The starting design was a helical minibinder of 94 residues, set against an MmcQ/YjbR family DNA-binding protein from Amycolatopsis. All structures and binding outcomes described here were predicted by computer rather than measured.

Target: MAVLDDVRALGSELERSYPVYVRGRLKFRVRQIVYVTFSPDETVMEFAFPKEERAALVAGEPHKFRLPSAPDMRFNWVRAELAALDPAEARELVVDAWRMVVPRKLSRAYDLAHPGGPG

Starting binder: MSLREEVASLHSLVSFYYDKIRDSPRFAELARLLEAILFAAYAYLFELSKREGSEEEKAAVEALLKKYSSQLRAVQRKRWEVAYDEGKYKDWYQ

Predicted structure:
């Protein structure tokens, strides 16, 4: 069962990534792009995921993932209940979201430095 | 069929396809099939997890649920990298 603190450190440790609070909600950014954000009660993680692929993700694991709200459907987001994830799984989702907003050189460098994954 | 037998049968079937496709030169062509197999296997195994069973059987089901979830993420990640190299996604930095 994952909580925010299982992924918090990644928001500053991943290359070019920094955490910010915007109106009380924690976000992880690279440059100007938010790739992870959390609900105000920190039970839901919204993360970057290809919008063309998320329907299949939600259909395959509906107890873990949900589509974003109707206004947000135009963006590359999906929602996860943190309590439905293992901590290692939650960390993998954050790293994969980060890969979408950095050059592939950085993504590959991360893999070389972390052959067992984010932990 | 017992829970043990169903878990073993499912594991054998999924491993066959995963091992053949994951590193195949035809991965880009077959990746969505492998994803579909993993999604279906996860859903079936999740239903099996609701059955009564020994602590050993329950642990085996839980281990496979975690394994299939991890394998699904890995296949999705590789498929995204291949699609990106083929120019199928224009705005991944968005």
């Amino acid at each position: 069962m994952a909580v925010l603190d299982d992924v918090r450190a990644l928001g500053s440790e991943l290359e070019r990534s920094y955490p910010v609070y915007v109106r009380g909600r924690l976000k992880f950014r690279v440059r100007q792009i938010v790739y992870v954000t959390f609900s105000p009660d920190e039970t839901v993680m919204e993360f970057a995921f290809p919008k063309e692929e998320r329907a299949a993700l939600v259909a395959g694991e509906p107890h873990k993932f949900r589509l974003p709200s109707a206004p947000d459907m135009r963006f590359n987001w999906v929602r996860a209940e943190l309590a439905a994830l293992d901590p290692a799984e939650a960390r993998e989702l954050v790293v994969d979201a980060w890969r979408m907003v950095v050059p592939r050189k950085l993504s590959r460098a991360y893999d070389l430095a972390h052959p067992g994954g984010p932990g | 069929m017992s829970l043990r037998e169903e878990v073993a049968s499912l594991h054998s079937l999924v491993s066959f396809y995963y091992d053949k496709i994951r590193d195949s030169p035809r991965f880009a062509e077959l990746a969505r099939l492998l994803e579909a197999i993993l999604f279906a296997a996860y859903a079936y195994l999740f239903e099996l997890s609701k059955r009564e069973g020994s602590e050993e059987e329950k642990a085996a089901v839980e281990a496979l649920l975690k394994k299939y979830s991890s394998q699904l993420r890995a296949v999705q990640r590789k498929r995204w990298e291949v699609a990106y190299d083929e120019g199928k996604y224009k705005d991944w930095y968005q």

The binder rested on the target with its second and third helices and its tail. From helix 2, Phe39 lay against the target's Ala56, Leu57 and Gly60, while Tyr42 and Phe46 met His63. Helix 3 supplied salt bridges, pairing Lys66, Arg73, Arg77, Arg79 and Asp85 with the target's Asp86, Glu61, Asp96, Glu53 and Arg104, respectively. The binder's Trp80 covered target Phe49 and Pro50, and Trp92 in the tail touched target Met100.

## Mutant 1: R73F

R73F lowered the predicted affinity. Arg73, on binder helix 3, had formed a salt bridge with the target's Glu61, which phenylalanine cannot do. The mutant could not be placed reliably on the target.

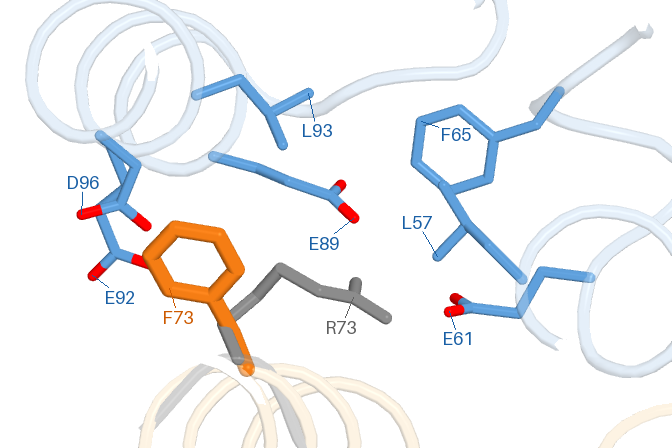
R73F overlaid on the earlier pose, with the old side chain in gray, the new one in orange and target residues, including Glu61 and Glu89, in blue. In every panel, a dashed line is a polar contact in that particular model; the text follows the consensus of the predictions, so the two can differ.

## Mutant 2: F39L

With F39L in helix 2, the design ranked lower. The phenylalanine had covered the target's Ala56, Leu57 and Gly60. Leucine is also hydrophobic but may be too small for that patch, and the binding geometry became uncertain.

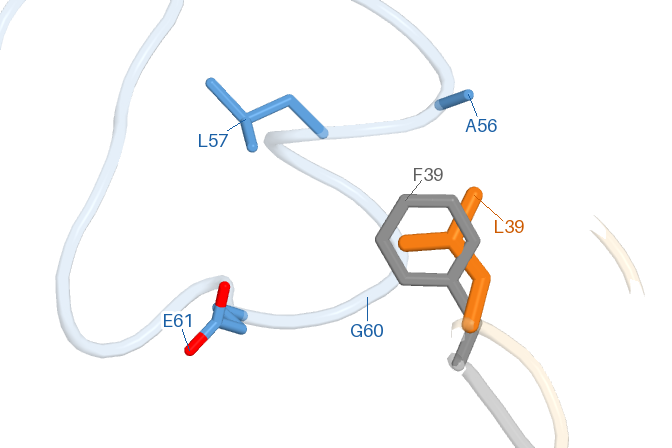
F39L beside target Ala56, Leu57, Gly60 and Glu61.

## Mutant 3: F27L

F27L raised the predicted affinity and became the current lead. Neither residue at this loop position made lasting contact with the target, so the effect was presumably indirect. Elsewhere, binder Tyr84 gained a hydrogen bond to the backbone of target Val102, and Tyr89 reached target Met100. Binder Arg77 lost its packing against Asp96 but kept the salt bridge.

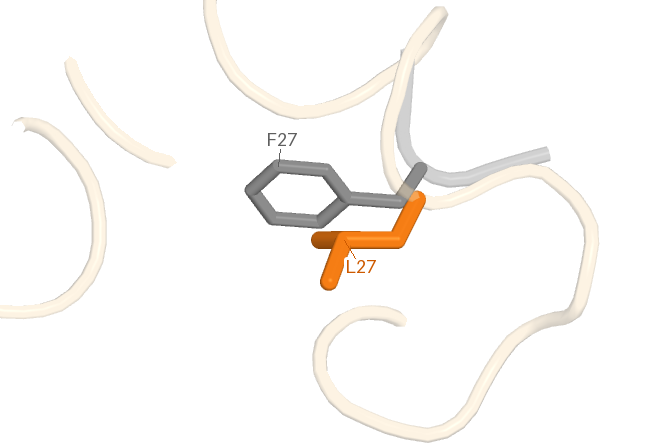
F27L, with no target residue near enough to show.

## Mutant 4: R73W

Adding R73W to the current lead sent it far lower in the ranking. In that lead, Arg73 bridged both Glu61 and Glu89 of the target, despite the like charge of Lys64 nearby. Tryptophan offers bulk but no charge to these carboxylates, and no dependable pose emerged.

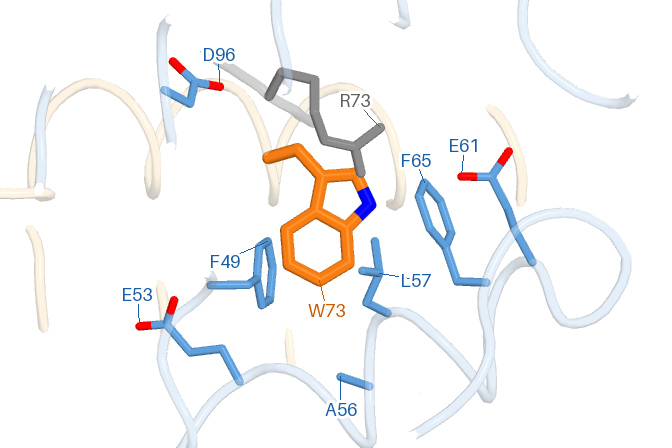
R73W among target residues including Phe49, Glu61 and Phe65.

## Mutant 5: R32Q, R73K and R79I

Together, R32Q, R73K and R79I cut the predicted affinity sharply. Binder Arg32 and Arg79 had both paired with the target's Glu53, and their replacements were uncharged. Lysine kept the charge at position 73, though with less reach. The pose was unresolved, and no single substitution can be blamed.

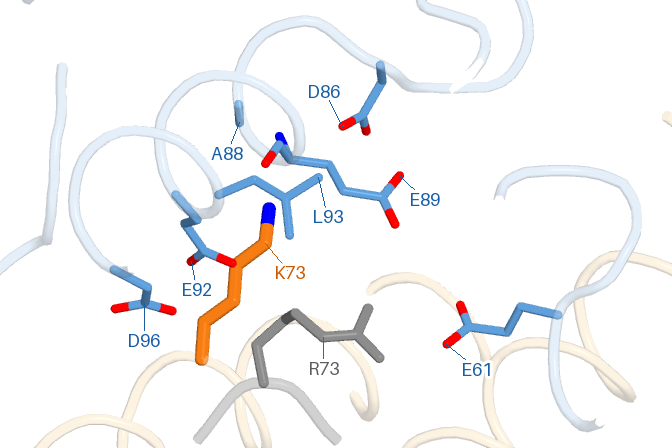
R73K overlaid on the earlier pose, near target Glu61, Glu89 and Glu92.

## Mutant 6: R73T

The R73T mutant ranked much lower, and its placement was unreliable. Threonine is polar but short and neutral, so it probably could not replace the arginine's links to target Glu61 and Glu89.

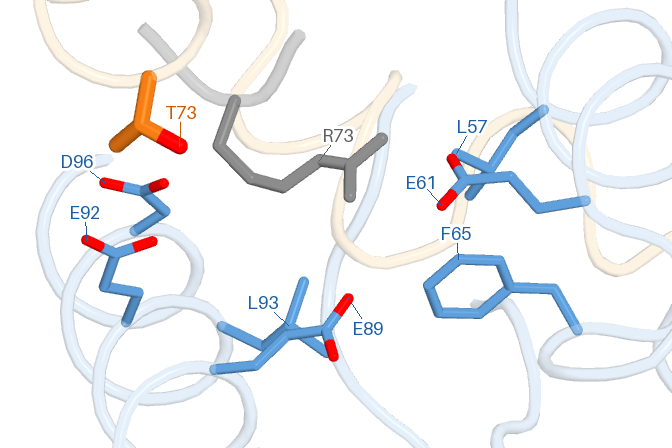
R73T overlaid on the earlier pose, near target Glu61, Phe65 and Glu89.

## Mutant 7: E81K

Predicted affinity fell with E81K. Glu81, on binder helix 3, had held the target's Arg104 through a salt bridge, packing and a backbone hydrogen bond, though it also sat near Asp111. Lysine would put a positive charge beside that arginine, which may explain why the mutant found no clear pose.

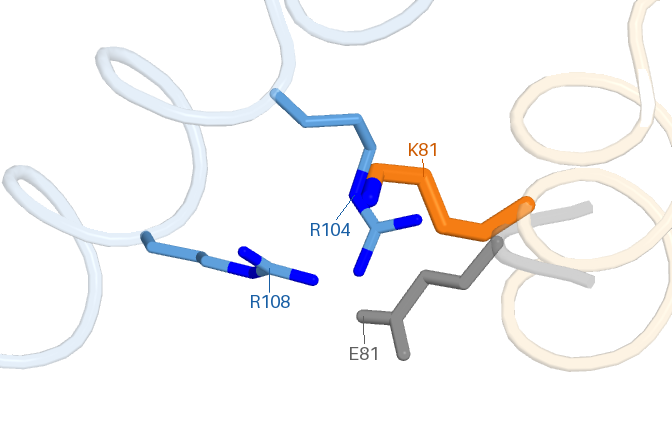
E81K overlaid on the earlier pose, beside target Arg104 and Arg108.

## Mutant 8: R73H

R73H brought a large drop in rank. Histidine is shorter than arginine and mostly uncharged at neutral pH, making it a poor partner for target Glu61 and Glu89. As with the other replacements here, the docking was uncertain.

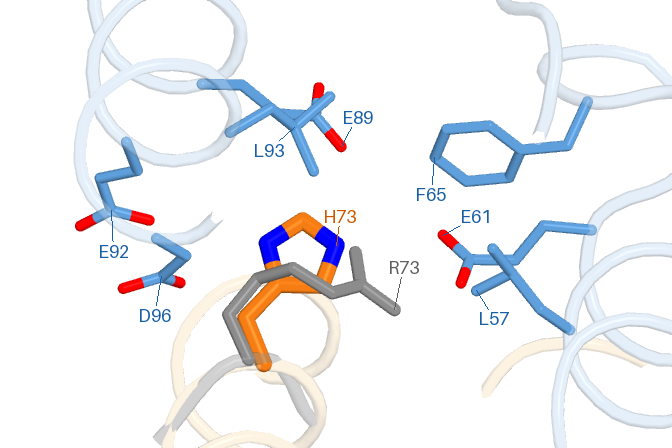
R73H overlaid on the earlier pose, near target Glu61, Glu89 and Leu93.

## Mutant 9: R77I

With R77I, predicted affinity was far lower. Binder Arg77 had formed a salt bridge with target Asp96 while lying against Arg99. Isoleucine removed the like-charge pairing, but losing the bridge apparently mattered more, and no trustworthy pose remained.

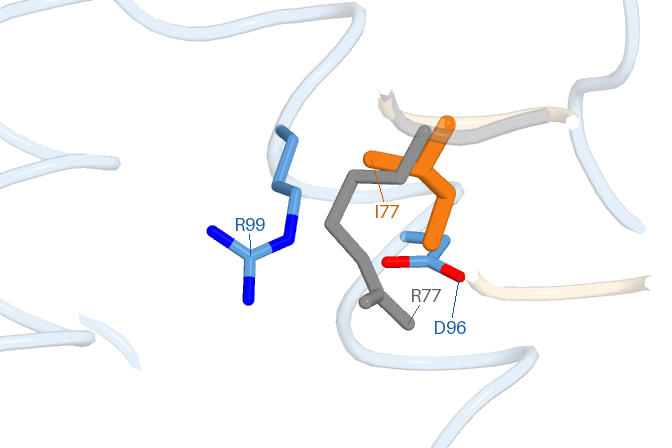
R77I overlaid on the earlier pose, next to target Asp96 and Arg99.

## Mutant 10: K66E

K66E ranked well below the current lead. Lys66, on binder helix 3, had paired with the target's Asp86. Reversing its charge likely turned attraction into repulsion, and the binder's position was left in doubt.

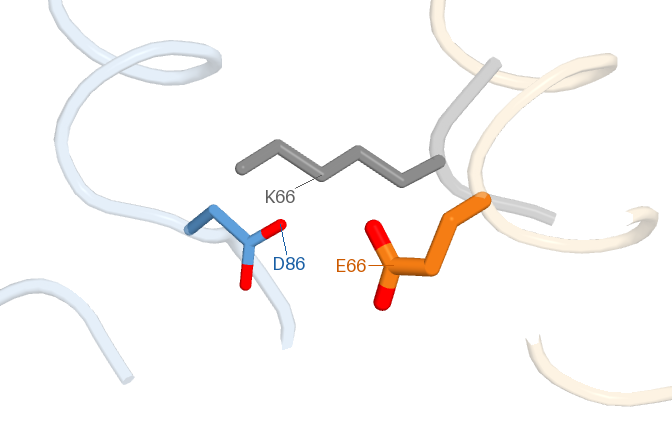
K66E with target Asp86.

## Mutant 11: F46V

The substitution F46V greatly reduced the predicted affinity. The ring of Phe46, on binder helix 2, had rested against target His63. Valine is probably too short to do the same, and the mutant had no well-defined placement.

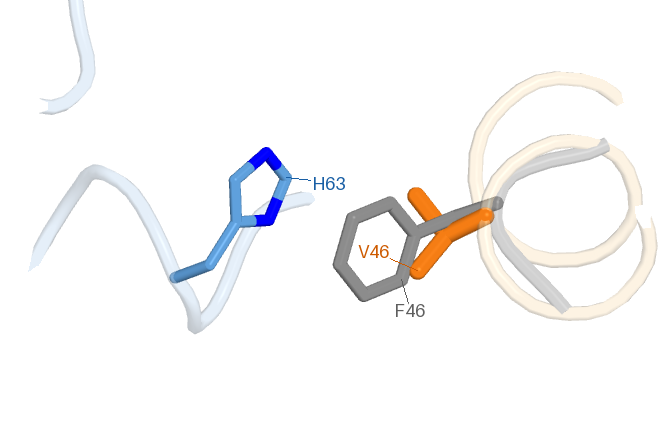
F46V overlaid on the earlier pose, beside target His63.

## Mutant 12: R79Y

R79Y ranked far higher and became the current lead, carrying F27L with it. Binder Arg79 had formed a salt bridge with target Glu53, whereas the tyrosine only grazed that residue.

The larger change was a shift of the whole binder. On helix 2, Arg32 lost its bridge to Glu53, and Phe39 left Ala56 and Leu57. The start of the binder chain moved in: Met1 met target Pro62, Ser9 lay against Gly60, and Leu10 made a backbone-to-backbone hydrogen bond with Gly60. The benefit seems to have come from this new arrangement more than from any contact of the tyrosine itself.

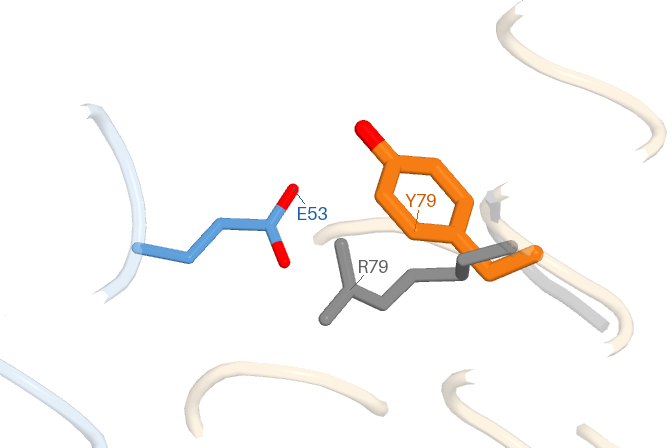
R79Y near target Glu53.

## Mutant 13: E6K, R77L and Y89R

Combining E6K, R77L and Y89R left the predicted affinity much lower. On helix 1, Glu6 had only brushed target His63, and Lys6 made no stable contact. Leu77 still touched target Arg99 but lost the bridge to Asp96. In the tail, Arg89 traded the tyrosine's contact with Pro50 and hydrogen bond to Glu53 for salt bridges with Glu52 and Glu53.

Binder Arg73 gained a bridge to Glu92 and Ser9 a hydrogen bond to Gly60, but the three contacts that arrived with R79Y disappeared. Given the R77I result, R77L is a plausible cause, though it was not tested alone.

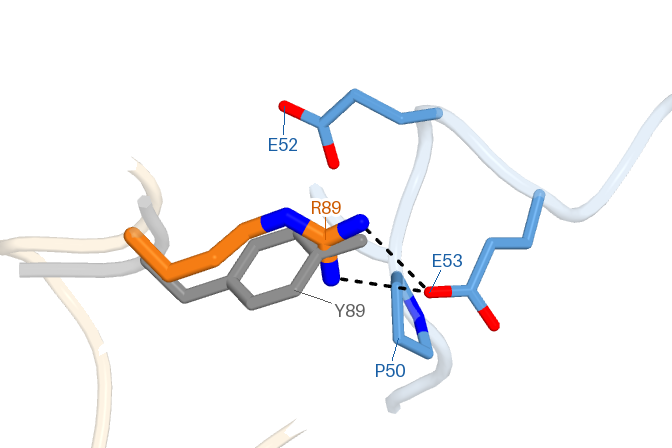
Y89R with target Pro50, Glu52 and Glu53.

## Mutant 14: W92Y

W92Y left the ranking essentially unchanged, and the current lead stayed. Like the tryptophan, the tyrosine in the binder's tail lay against target Met100, and it also reached Asn76. Meanwhile, binder Arg77 lost its packing with Arg99.

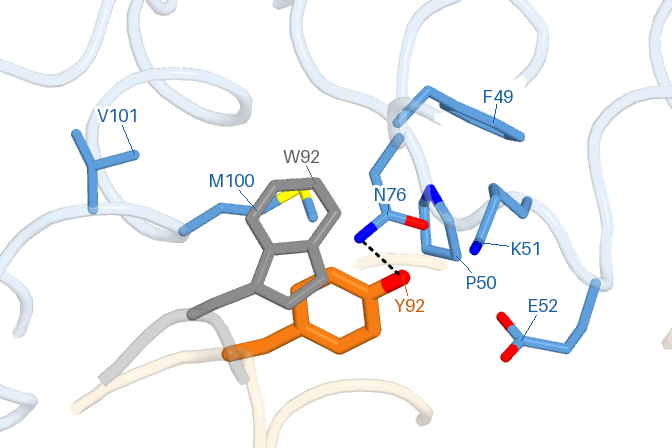
W92Y among target residues including Pro50, Asn76 and Met100.

## Mutant 15: W92V

Predicted affinity held about level with W92V, which was not kept. Valine preserved the contact with target Met100, and binder Arg77 again slipped off Arg99. A large aromatic ring therefore seemed unnecessary at position 92.

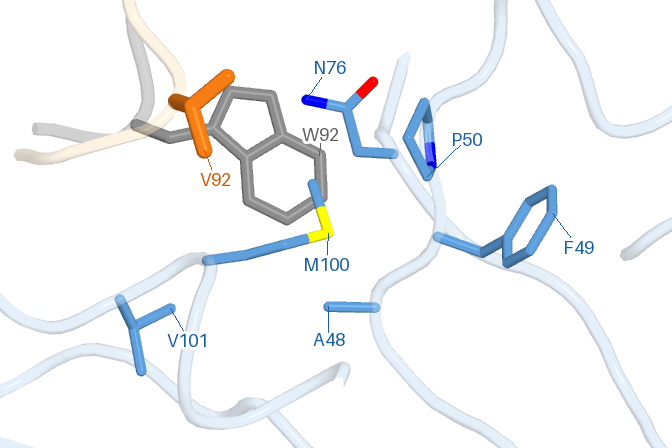
W92V near target Phe49, Met100 and Val101.

## Mutant 16: F16M, R73L and R77P

The mutant carrying F16M, R73L and R77P ranked far lower, with no reliable pose. Phe16, on binder helix 1, had lain against target Glu53 and Ala56, and methionine lacks its flat ring. The other substitutions removed the arginines that bridged Glu61, Glu89 and Asp96, and proline may also have disrupted helix 3. Their separate effects are unknown.

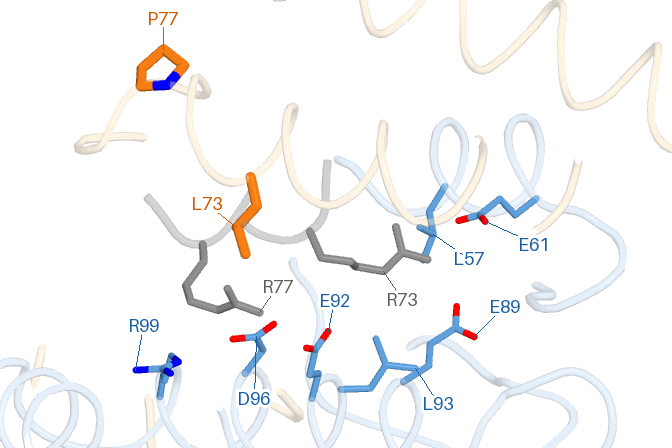
R73L and R77P overlaid on the earlier pose, near target Glu61, Glu89, Asp96 and Arg99.

## Mutant 17: S12T, Y89R and W92Y

With S12T, Y89R and W92Y, predicted affinity rose, and this mutant became the current lead. Thr12 on helix 1, like the serine before it, only skimmed target Ala59 and Gly60. Arg89 kept the contact with Pro50 and replaced a hydrogen bond to Glu53 with salt bridges to Glu52 and Glu53. Tyr92 stayed on Met100.

Further along the tail, Tyr93 gained contacts with target Arg104 and Ser107, and Gln94 formed a backbone hydrogen bond with Met100. Arginine suits the pair of glutamates, and W92Y alone had changed little, but the gain can only be assigned to the three together.

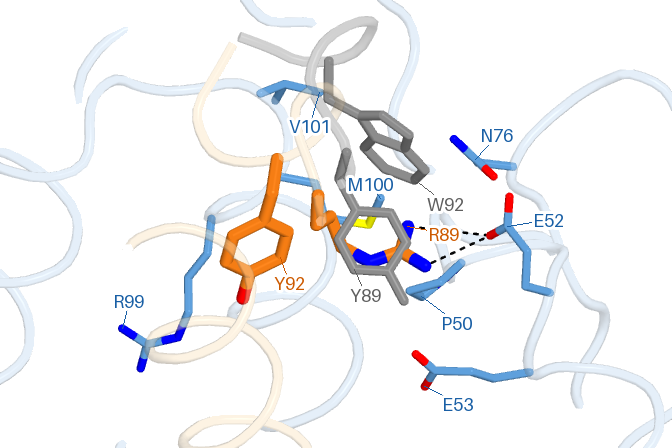
Y89R and W92Y with target residues including Pro50, Glu52, Glu53 and Met100.

## What this target wants

Mutant 17 was the best design overall, carrying S12T, F27L, R79Y, Y89R and W92Y. It ranked far higher than the start, and its interface was predicted with confidence.

Final binder: MSLREEVASLHTLVSFYYDKIRDSPRLAELARLLEAILFAAYAYLFELSKREGSEEEKAAVEALLKKYSSQLRAVQRKYWEVAYDEGKRKDYYQ

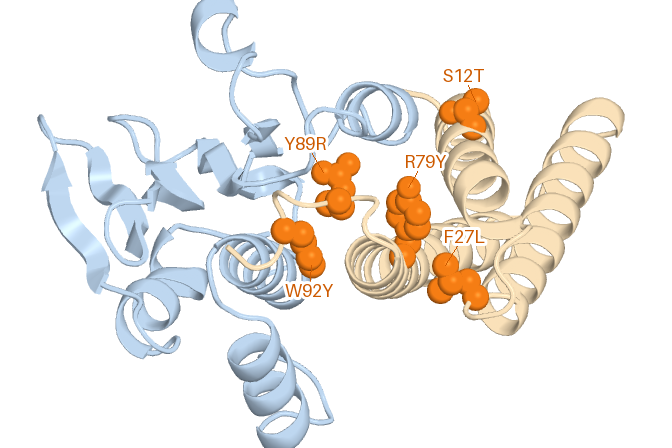
The final complex, with the target in pale blue, the binder in pale orange and side chains that differ from the start as orange spheres.

The predictions favor positive side chains on helix 3 facing the target's acidic residues: Lys66 for Asp86, Arg73 for Glu61 and Arg77 for Asp96. Around the target's Arg104 and Arg108 the preference reverses, and binder Glu81 and Asp85 supplied the negative charge. Charge reversals at 66 and 81, and neutral residues at 73 and 77, all ranked lower and look best avoided. Not every salt bridge was needed, however, since tyrosine ranked far above arginine at 79.

The modelled interface also favors hydrophobic cover for the target's Ala56, Leu57 and Gly60. Before the pose shifted, smaller side chains at binder positions 39 and 46 ranked lower; in the final design, Leu13 and Phe16 of helix 1 covered this patch. Binder Trp80 lay over target Phe49 and Pro50, although it was never varied.

In the tail, the top-ranked design placed Arg89 by the target's Glu52 and Glu53, with backbone hydrogen bonds from Tyr93 and Gln94 to Met100. Position 92 was more forgiving, with tryptophan, tyrosine and valine giving similar predicted affinity.